A minibinder against a DUF5666 domain-containing protein

The target was a DUF5666 domain-containing protein from a Gammaproteobacteria bacterium.

Target sequence: MECLPRPILTFIGIAALGVATDTSAHHSVAGQYDPSNPVTVEGTIVEVLMRNPHSRIHLDITDDAGDTQTWTLEMDDVEDMAEQGVTSETLLVGDEIVVLGFPARDGSRLLHIESFQRPSDGLEYEDD

Starting binder sequence: QRRRQVSRAEMKARSRALLERVMADPRGRRAFAAFAREMERRNGRPFAFDRLSPDDDYEERRAMGRILRRLQ

Predicted complex (target, then binder):
């Protein structure tokens, strides 16, 4: 009977290498931001900072009490954004956007992008 | 309301829509199978699309997005 017919089970015993790889790669975004708490926010752009490895968009968001606070939206790199038509020439201060994102775990006013759209003309961006 | 909590079901629906697109192409199916095997290796348990943690579901959407760009 070939209960252990494949070397695959033997190679599973080398899992120590895989464990080290998993630990280093698995926690980059989820270490700072909380994917279990996705939110949609509406905001007005007050600053656009195109830079690598992460662009930043500063948004004014007005809460239910009527108070406006500035949030930072962390994007991916400039090339990914440009491939979807998002550049410093197309995304401007004063634009209103609707953002789906993940807030920072530490309670700060930071969001990590998942997607956004600009209702005025339908410009869209999705995090890859 | 200018800020709205998004449900896990809504996020899963986004993942499912991407999966349908990936699975429509044999190259997409092969690439996704490779991703699923890597996920099983890392987590030490069988891959189950509907039972992923939010962190793994996010990683899955990123992987599916990369696959779809390669198919275009």
């Amino acid at each position: 009977m070939e209960c252990l017919p494949r070397p695959i089970l033997t190679f599973i015993g080398i899992a120590a290498l895989g464990v080290a790889t998993d630990t280093s790669a698995h926690h980059s975004v989820a270490g700072q931001y909380d994917p279990s708490n996705p939110v949609t926010v509406e905001g007005t752009i007050v600053e656009v900072l195109m830079r690598n490895p992460h662009s930043r968009i500063h948004l004014d968001i007005t809460d239910d009490a009527g108070d406006t606070q500035t949030w930072t939206l962390e994007m991916d790199d400039v090339e990914d954004m440009a491939e979807q038509g998002v550049t410093s020439e197309t995304l401007l201060v004063g634009d209103e956007i609707v953002v789906l994102g993940f807030p920072a775990r530490d309670g700060s006013r930071l969001l990590h992008i998942e997607s956004f759209q600009r209702p005025s003309d339908g410009l869209e961006y999705e995090d890859d | 309301q200018r800020r709205r909590q998004v449900s896990r079901a809504e996020m899963k629906a986004r993942s499912r829509a991407l999966l349908e697109r990936v699975m429509a192409d044999p190259r997409g199916r092969r690439a996704f199978a490779a991703f699923a095997r890597e996920m099983e290796r890392r987590n030490g348990r069988p891959f189950a699309f509907d039972r992923l943690s939010p962190d793994d579901d996010y990683e899955e959407r990123r992987a599916m997005g990369r696959i779809l760009r390669r198919l275009q």

All structures and binding outcomes described here were predicted by computation, and none was measured.

The first trial, Arg4Leu, was predicted to weaken binding greatly. Arg4, in the binder's strand, had formed a backbone-to-backbone hydrogen bond with target Thr40, and the mutant could not be placed reliably on the target. Leucine can make the same bond, so the contacts did not explain the loss. The starting design remained the incumbent, the best design so far and the basis for the next trial.

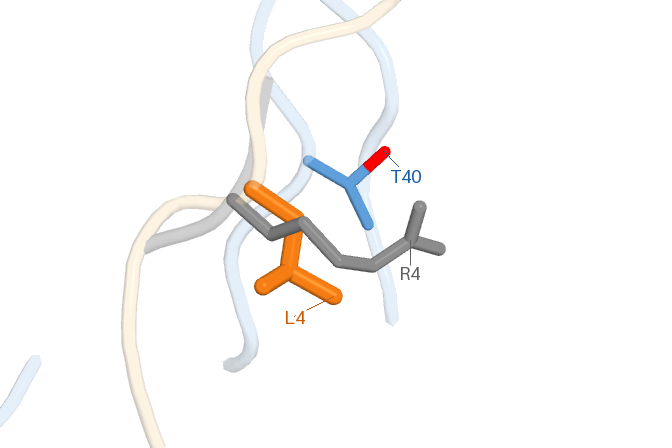
Arg4Leu beside target Thr40, with the old side chain in gray, the new one in orange and the target in blue. The close-ups each come from a single predicted structure, whose polar contacts are dashed; the text goes by what most predictions agree on, which may be fewer bonds.

With Pro54Glu, computed binding went down sharply. Pro54, in the binder's third helix, had rested against target Pro35 and Ser36, whereas the mutant found no convincing binding position. A long, charged side chain probably suited this close contact poorly.

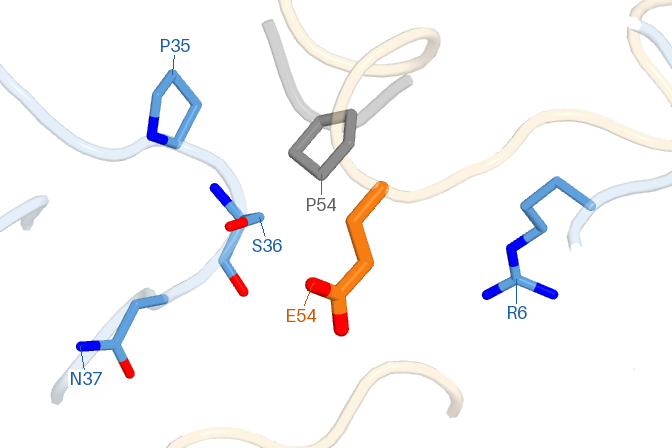
Pro54Glu with target Pro35, Ser36 and Asn37.

Arg14Trp, in the binder's first helix, caused a large decrease in predicted affinity. The arginine had lain against target Leu100 and formed a salt bridge with target Glu114. No dependable complex emerged with tryptophan, perhaps because of its rigid bulk, its lack of charge, or both.

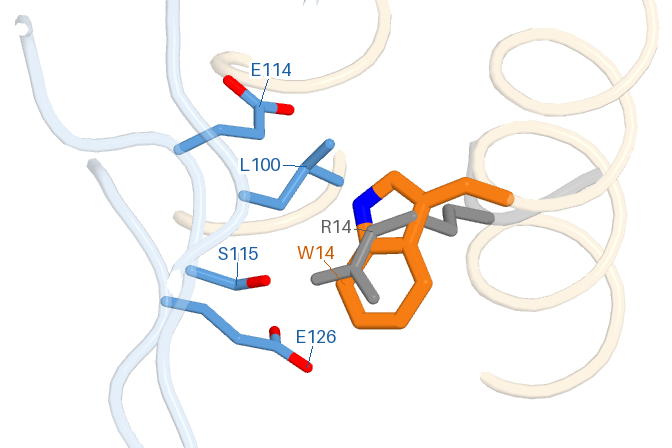
Arg14Trp with target Leu100, Glu114, Ser115 and Glu126.

The modelled interface deteriorated badly with Arg62Asn. From the binder's third helix, Arg62 had made salt bridges to target Asp76 and Asp127 and a hydrogen bond to the backbone of target Asp128. The mutant's placement was uncertain, and a short, neutral amide was presumably a poor partner for this acidic cluster.

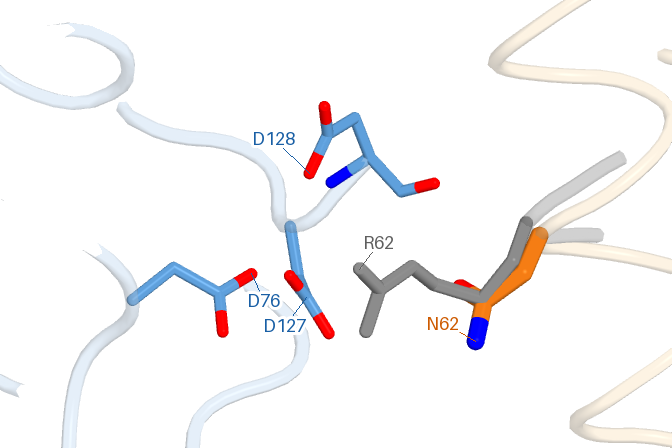
Arg62Asn with target Asp76, Asp127 and Asp128.

Arg3Ile/Asp55Ser/Arg61Met was predicted to weaken binding severely, leaving the starting design as the incumbent. Binder Arg3 had touched target Val41 and Trp71, binder Asp55 had met target Ala30 and Pro35 while pairing with target Arg105, and binder Arg61 had paired with target Glu114. The mutant had no well-defined place on the target. Removal of the salt bridges was a plausible cause, but no single mutation could be blamed.

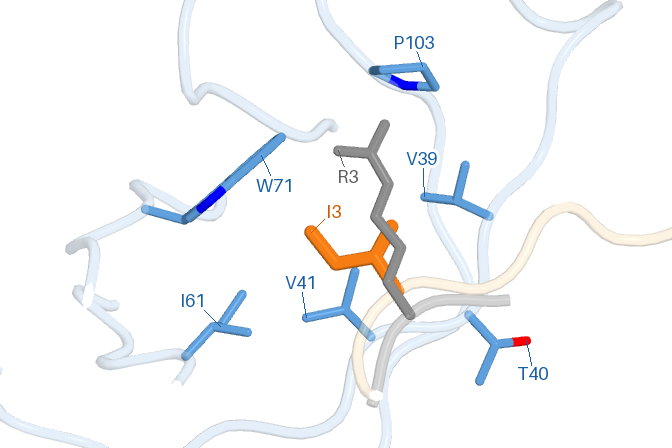
Arg3Ile with target Val39, Val41, Ile61 and Trp71.

Gln1Pro/Arg3Ile/Arg62Lys greatly increased predicted affinity and became the incumbent. In the binder's strand, Ile3 kept the contacts with target Val41 and Trp71 and added target Val39 and Ile61, a nonpolar patch well matched to a branched, strand-favoring side chain. Binder Pro1, like the glutamine before it, only grazed the target. Binder Lys62 lay against target Asp128 without the arginine's salt bridges, and the binder shifted, its Tyr58 losing a hydrogen bond to target Asp127. Better hydrophobic packing was an attractive explanation, although Arg3Ile was never tested alone and had also been part of the preceding trial.

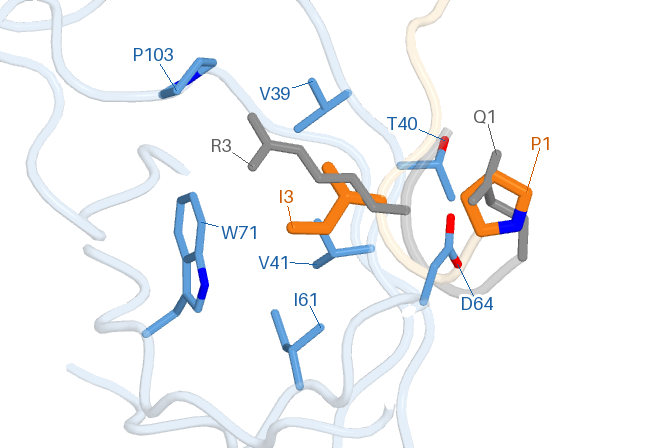
Arg3Ile and Gln1Pro with target Val39, Val41, Ile61, Asp64 and Trp71.

After Pro1Lys/Gln5Ser/Arg61Leu, computed binding fell steeply, and the binder sat differently on the target. Its residue 1 remained peripheral, and its Ser5 lacked the glutamine's hydrogen bond to target Asn37. Binder Leu61 met target Val98 and Gln117, whereas the arginine had formed a salt bridge with target Glu114. Loss of that charge pair may have mattered most, but the effects could not be separated.

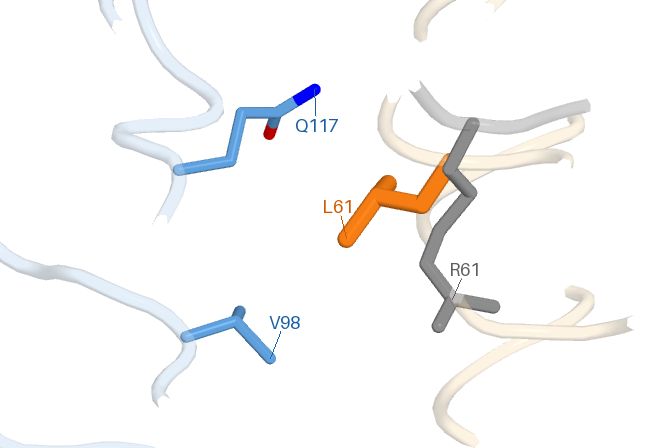
Arg61Leu with target Val98 and Gln117.

Gly65Arg was predicted to strengthen binding and was carried forward. The glycine, in the binder's third helix, had scarcely reached target Asp128. Arginine formed a salt bridge with target Glu114, lay along target Glu126 and donated a hydrogen bond to the backbone of target Asp127. Binder Arg66 also gained a hydrogen bond to the backbone of target Asp128, while binder Met11 and Arg69 lost some packing. Extending a long cation into this acidic region evidently outweighed those losses.

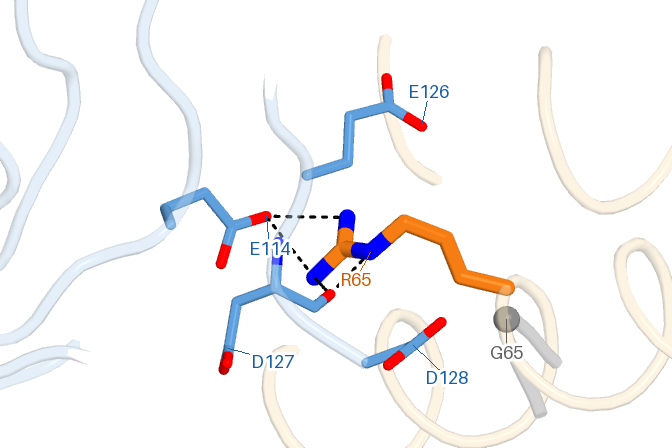
Gly65Arg with target Glu114, Glu126, Asp127 and Asp128.

Predicted affinity decreased with Arg69Glu, one turn farther along the same helix. The arginine had formed salt bridges with target Glu83 and Asp128. Glutamate put a negative charge near both, and the binder shifted, consistent with attraction giving way to repulsion.

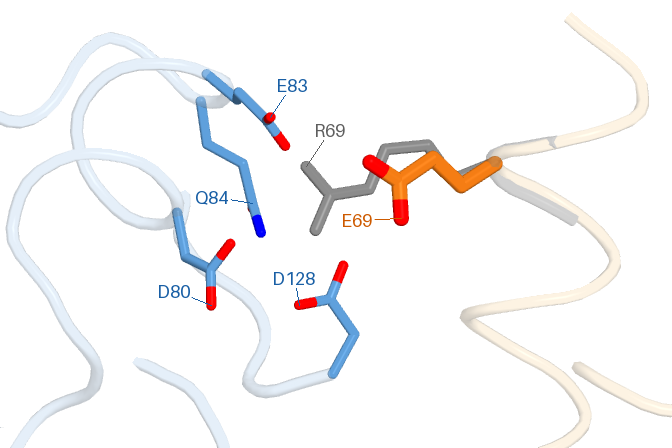
Arg69Glu with target Asp80, Glu83, Gln84 and Asp128.

With Pro54Ser, the modelled interface deteriorated. Serine did not maintain the proline's contacts with target Pro35 and Ser36, and the binder moved. Its Asp56 came to rest on target Pro35, while its Asp55 lost both the packing against target Ala30 and Pro35 and the salt bridge to target Arg105. Together with the glutamate result, this suggested that polar side chains were unwelcome at binder position 54.

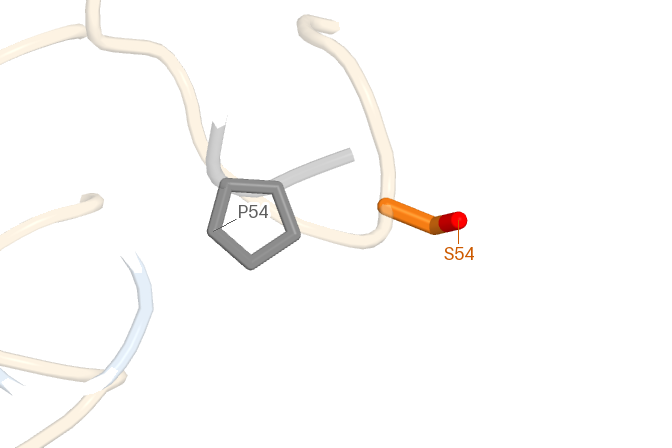
Pro54Ser in the binder, seen close up.

Tyr58Met raised computed binding and gave a new incumbent. In the binder's third helix, the tyrosine had packed against target Val29, Pro35, Phe102 and His112, hydrogen-bonding to the histidine. Methionine kept the nonpolar partners and let go of target His112, which formed a hydrogen bond with binder Lys62 instead. Binder Met11 also regained contact with target Phe102. A slimmer, flexible hydrophobic side chain may have let its neighbors settle more favorably.

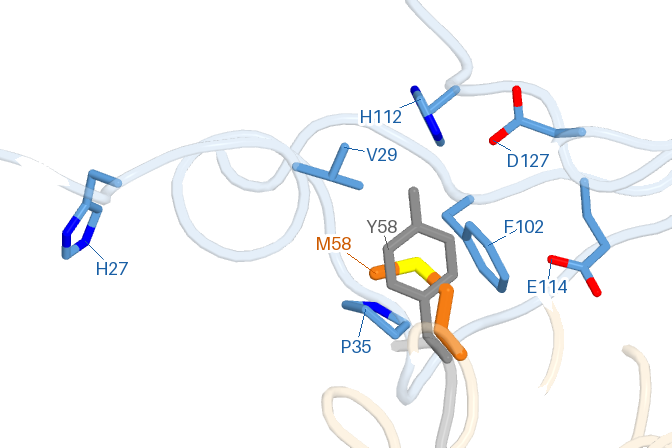
Tyr58Met with target Val29, Pro35, Phe102 and His112.

Arg4Glu left predicted affinity about the same and was not adopted. The binder shifted, but the main-chain hydrogen bond to target Thr40 persisted. Positive charge thus seemed unnecessary here. The contrast with leucine might have reflected a preference for polar residues, or simply the different design in which leucine was tried.

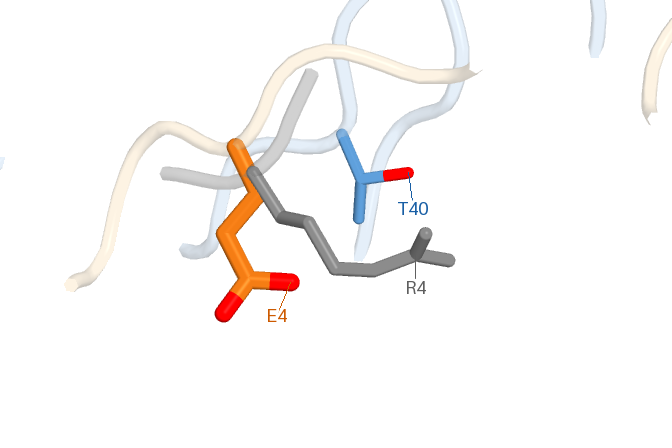
Arg4Glu beside target Thr40.

Arg14Lys made no appreciable difference to computed binding, and the incumbent stood. By this stage the binder's arginine only packed against target Leu100, and lysine did likewise. Either flexible, positively charged chain appeared adequate at a position where tryptophan had not been.

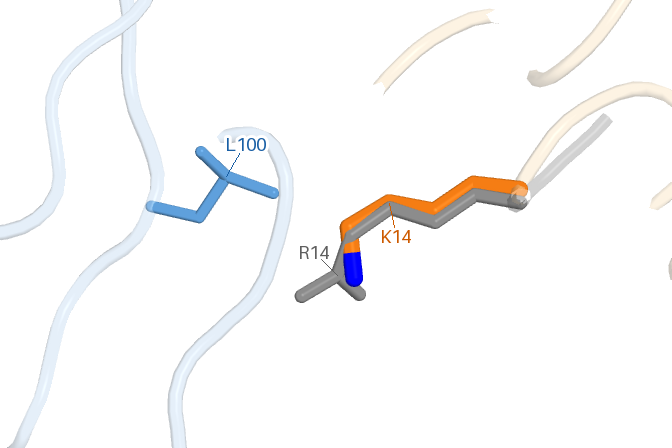
Arg14Lys beside target Leu100.

With Ala48Asp, the modelled interface was neither better nor worse, and alanine was retained. Neither residue made a lasting contact with the target from this binder loop, which probably explained the indifference to an added charge.

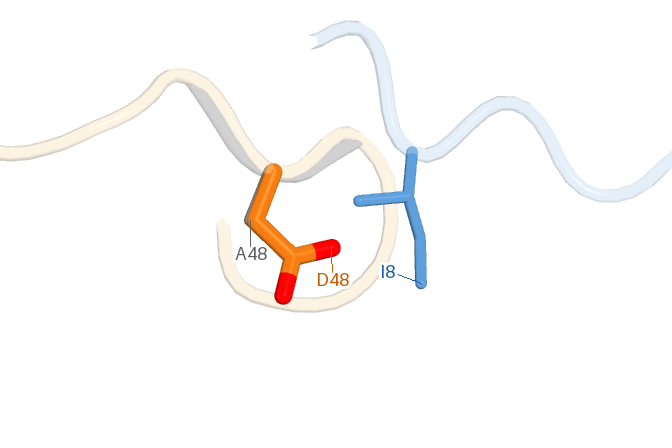
Ala48Asp with target Ile8.

Computed binding held level with Gln5Pro, which was not carried forward. The glutamine, in the binder's strand, had hydrogen-bonded to target Asn37, whereas proline merely brushed target Pro38 and Val39 in a shifted complex. The hydrogen bond therefore looked dispensable, making its loss a less likely cause of the earlier Pro1Lys/Gln5Ser/Arg61Leu result.

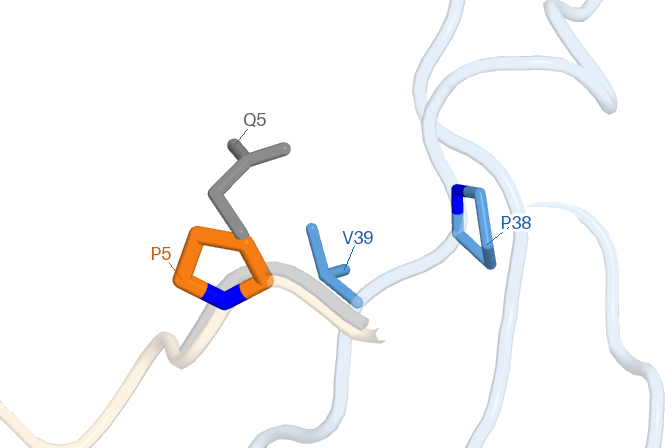
Gln5Pro with target Pro38 and Val39.

Arg61Lys was predicted to weaken binding. Both side chains packed against target Glu114 and formed a salt bridge with it. The mutant even gained contacts, from binder Val6 to target Thr40 and from binder Arg8 to the backbone of target Pro35. The contacts thus did not account for the decline, although arginine's broad guanidinium group may have engaged the carboxylate better.

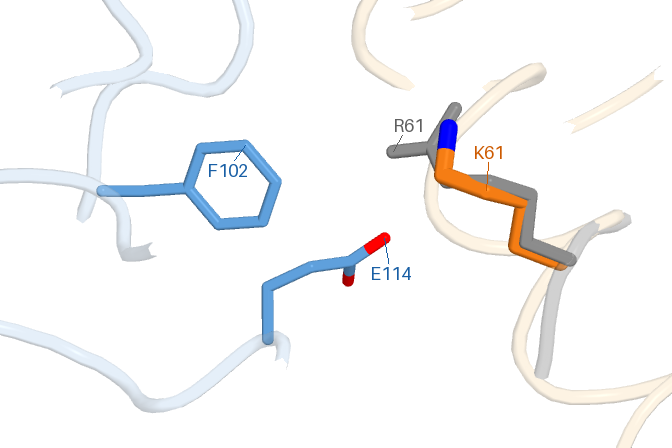
Arg61Lys with target Phe102 and Glu114.

Pro54Ala left predicted affinity essentially unchanged, and the incumbent was kept. Alanine preserved the packing against target Pro35 and Ser36. Set beside glutamate and serine, it suggested that the position called for a small nonpolar residue, with no special need for the proline ring.

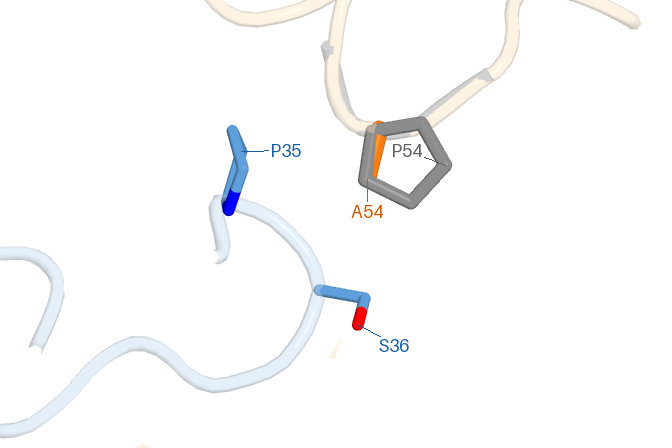
Pro54Ala with target Pro35 and Ser36.

The best design overall carried Gln1Pro/Arg3Ile/Tyr58Met/Arg62Lys/Gly65Arg. Its interface was modelled with confidence, and it was predicted to bind far better than the starting design.

Final binder sequence: PRIRQVSRAEMKARSRALLERVMADPRGRRAFAAFAREMERRNGRPFAFDRLSPDDDMEERKAMRRILRRLQ

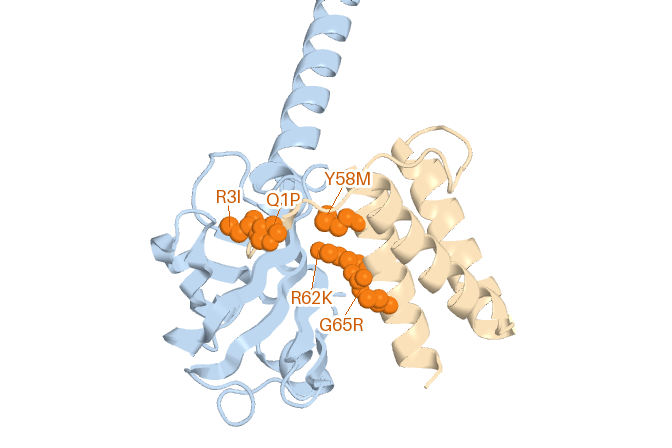
The whole final complex, with the target in pale blue, the binder in pale orange and the side chains that differ from the start as orange spheres.

The predictions favored a binder whose residues 2, 4 and 6 paired through the backbone with target Glu42, Thr40 and Pro38, supported by hydrophobic side chains. In the best design, binder Ile3 covered target Val39, Val41, Ile61 and Trp71, while binder Val6 and Met11 gathered around target Pro38 and Leu100. Near target Pro35, the preference was for proline or alanine at binder position 54 and methionine over tyrosine at 58, with binder Asp55 paired to target Arg105. Arginine or lysine served at binder position 14, and positions 5 and 48 each tolerated a very different residue.

Opposite the target's acidic Glu114 and Glu126 to Asp128, the predictions favored long, positively charged side chains along the binder's third helix: arginine at 61, 65 and 69, and lysine or arginine at 62. They argued against a short neutral residue at binder position 62, an acidic one at 69 and even lysine at 61, and elsewhere in the binder against polar residues at 54, tryptophan at 14 and leucine at 4.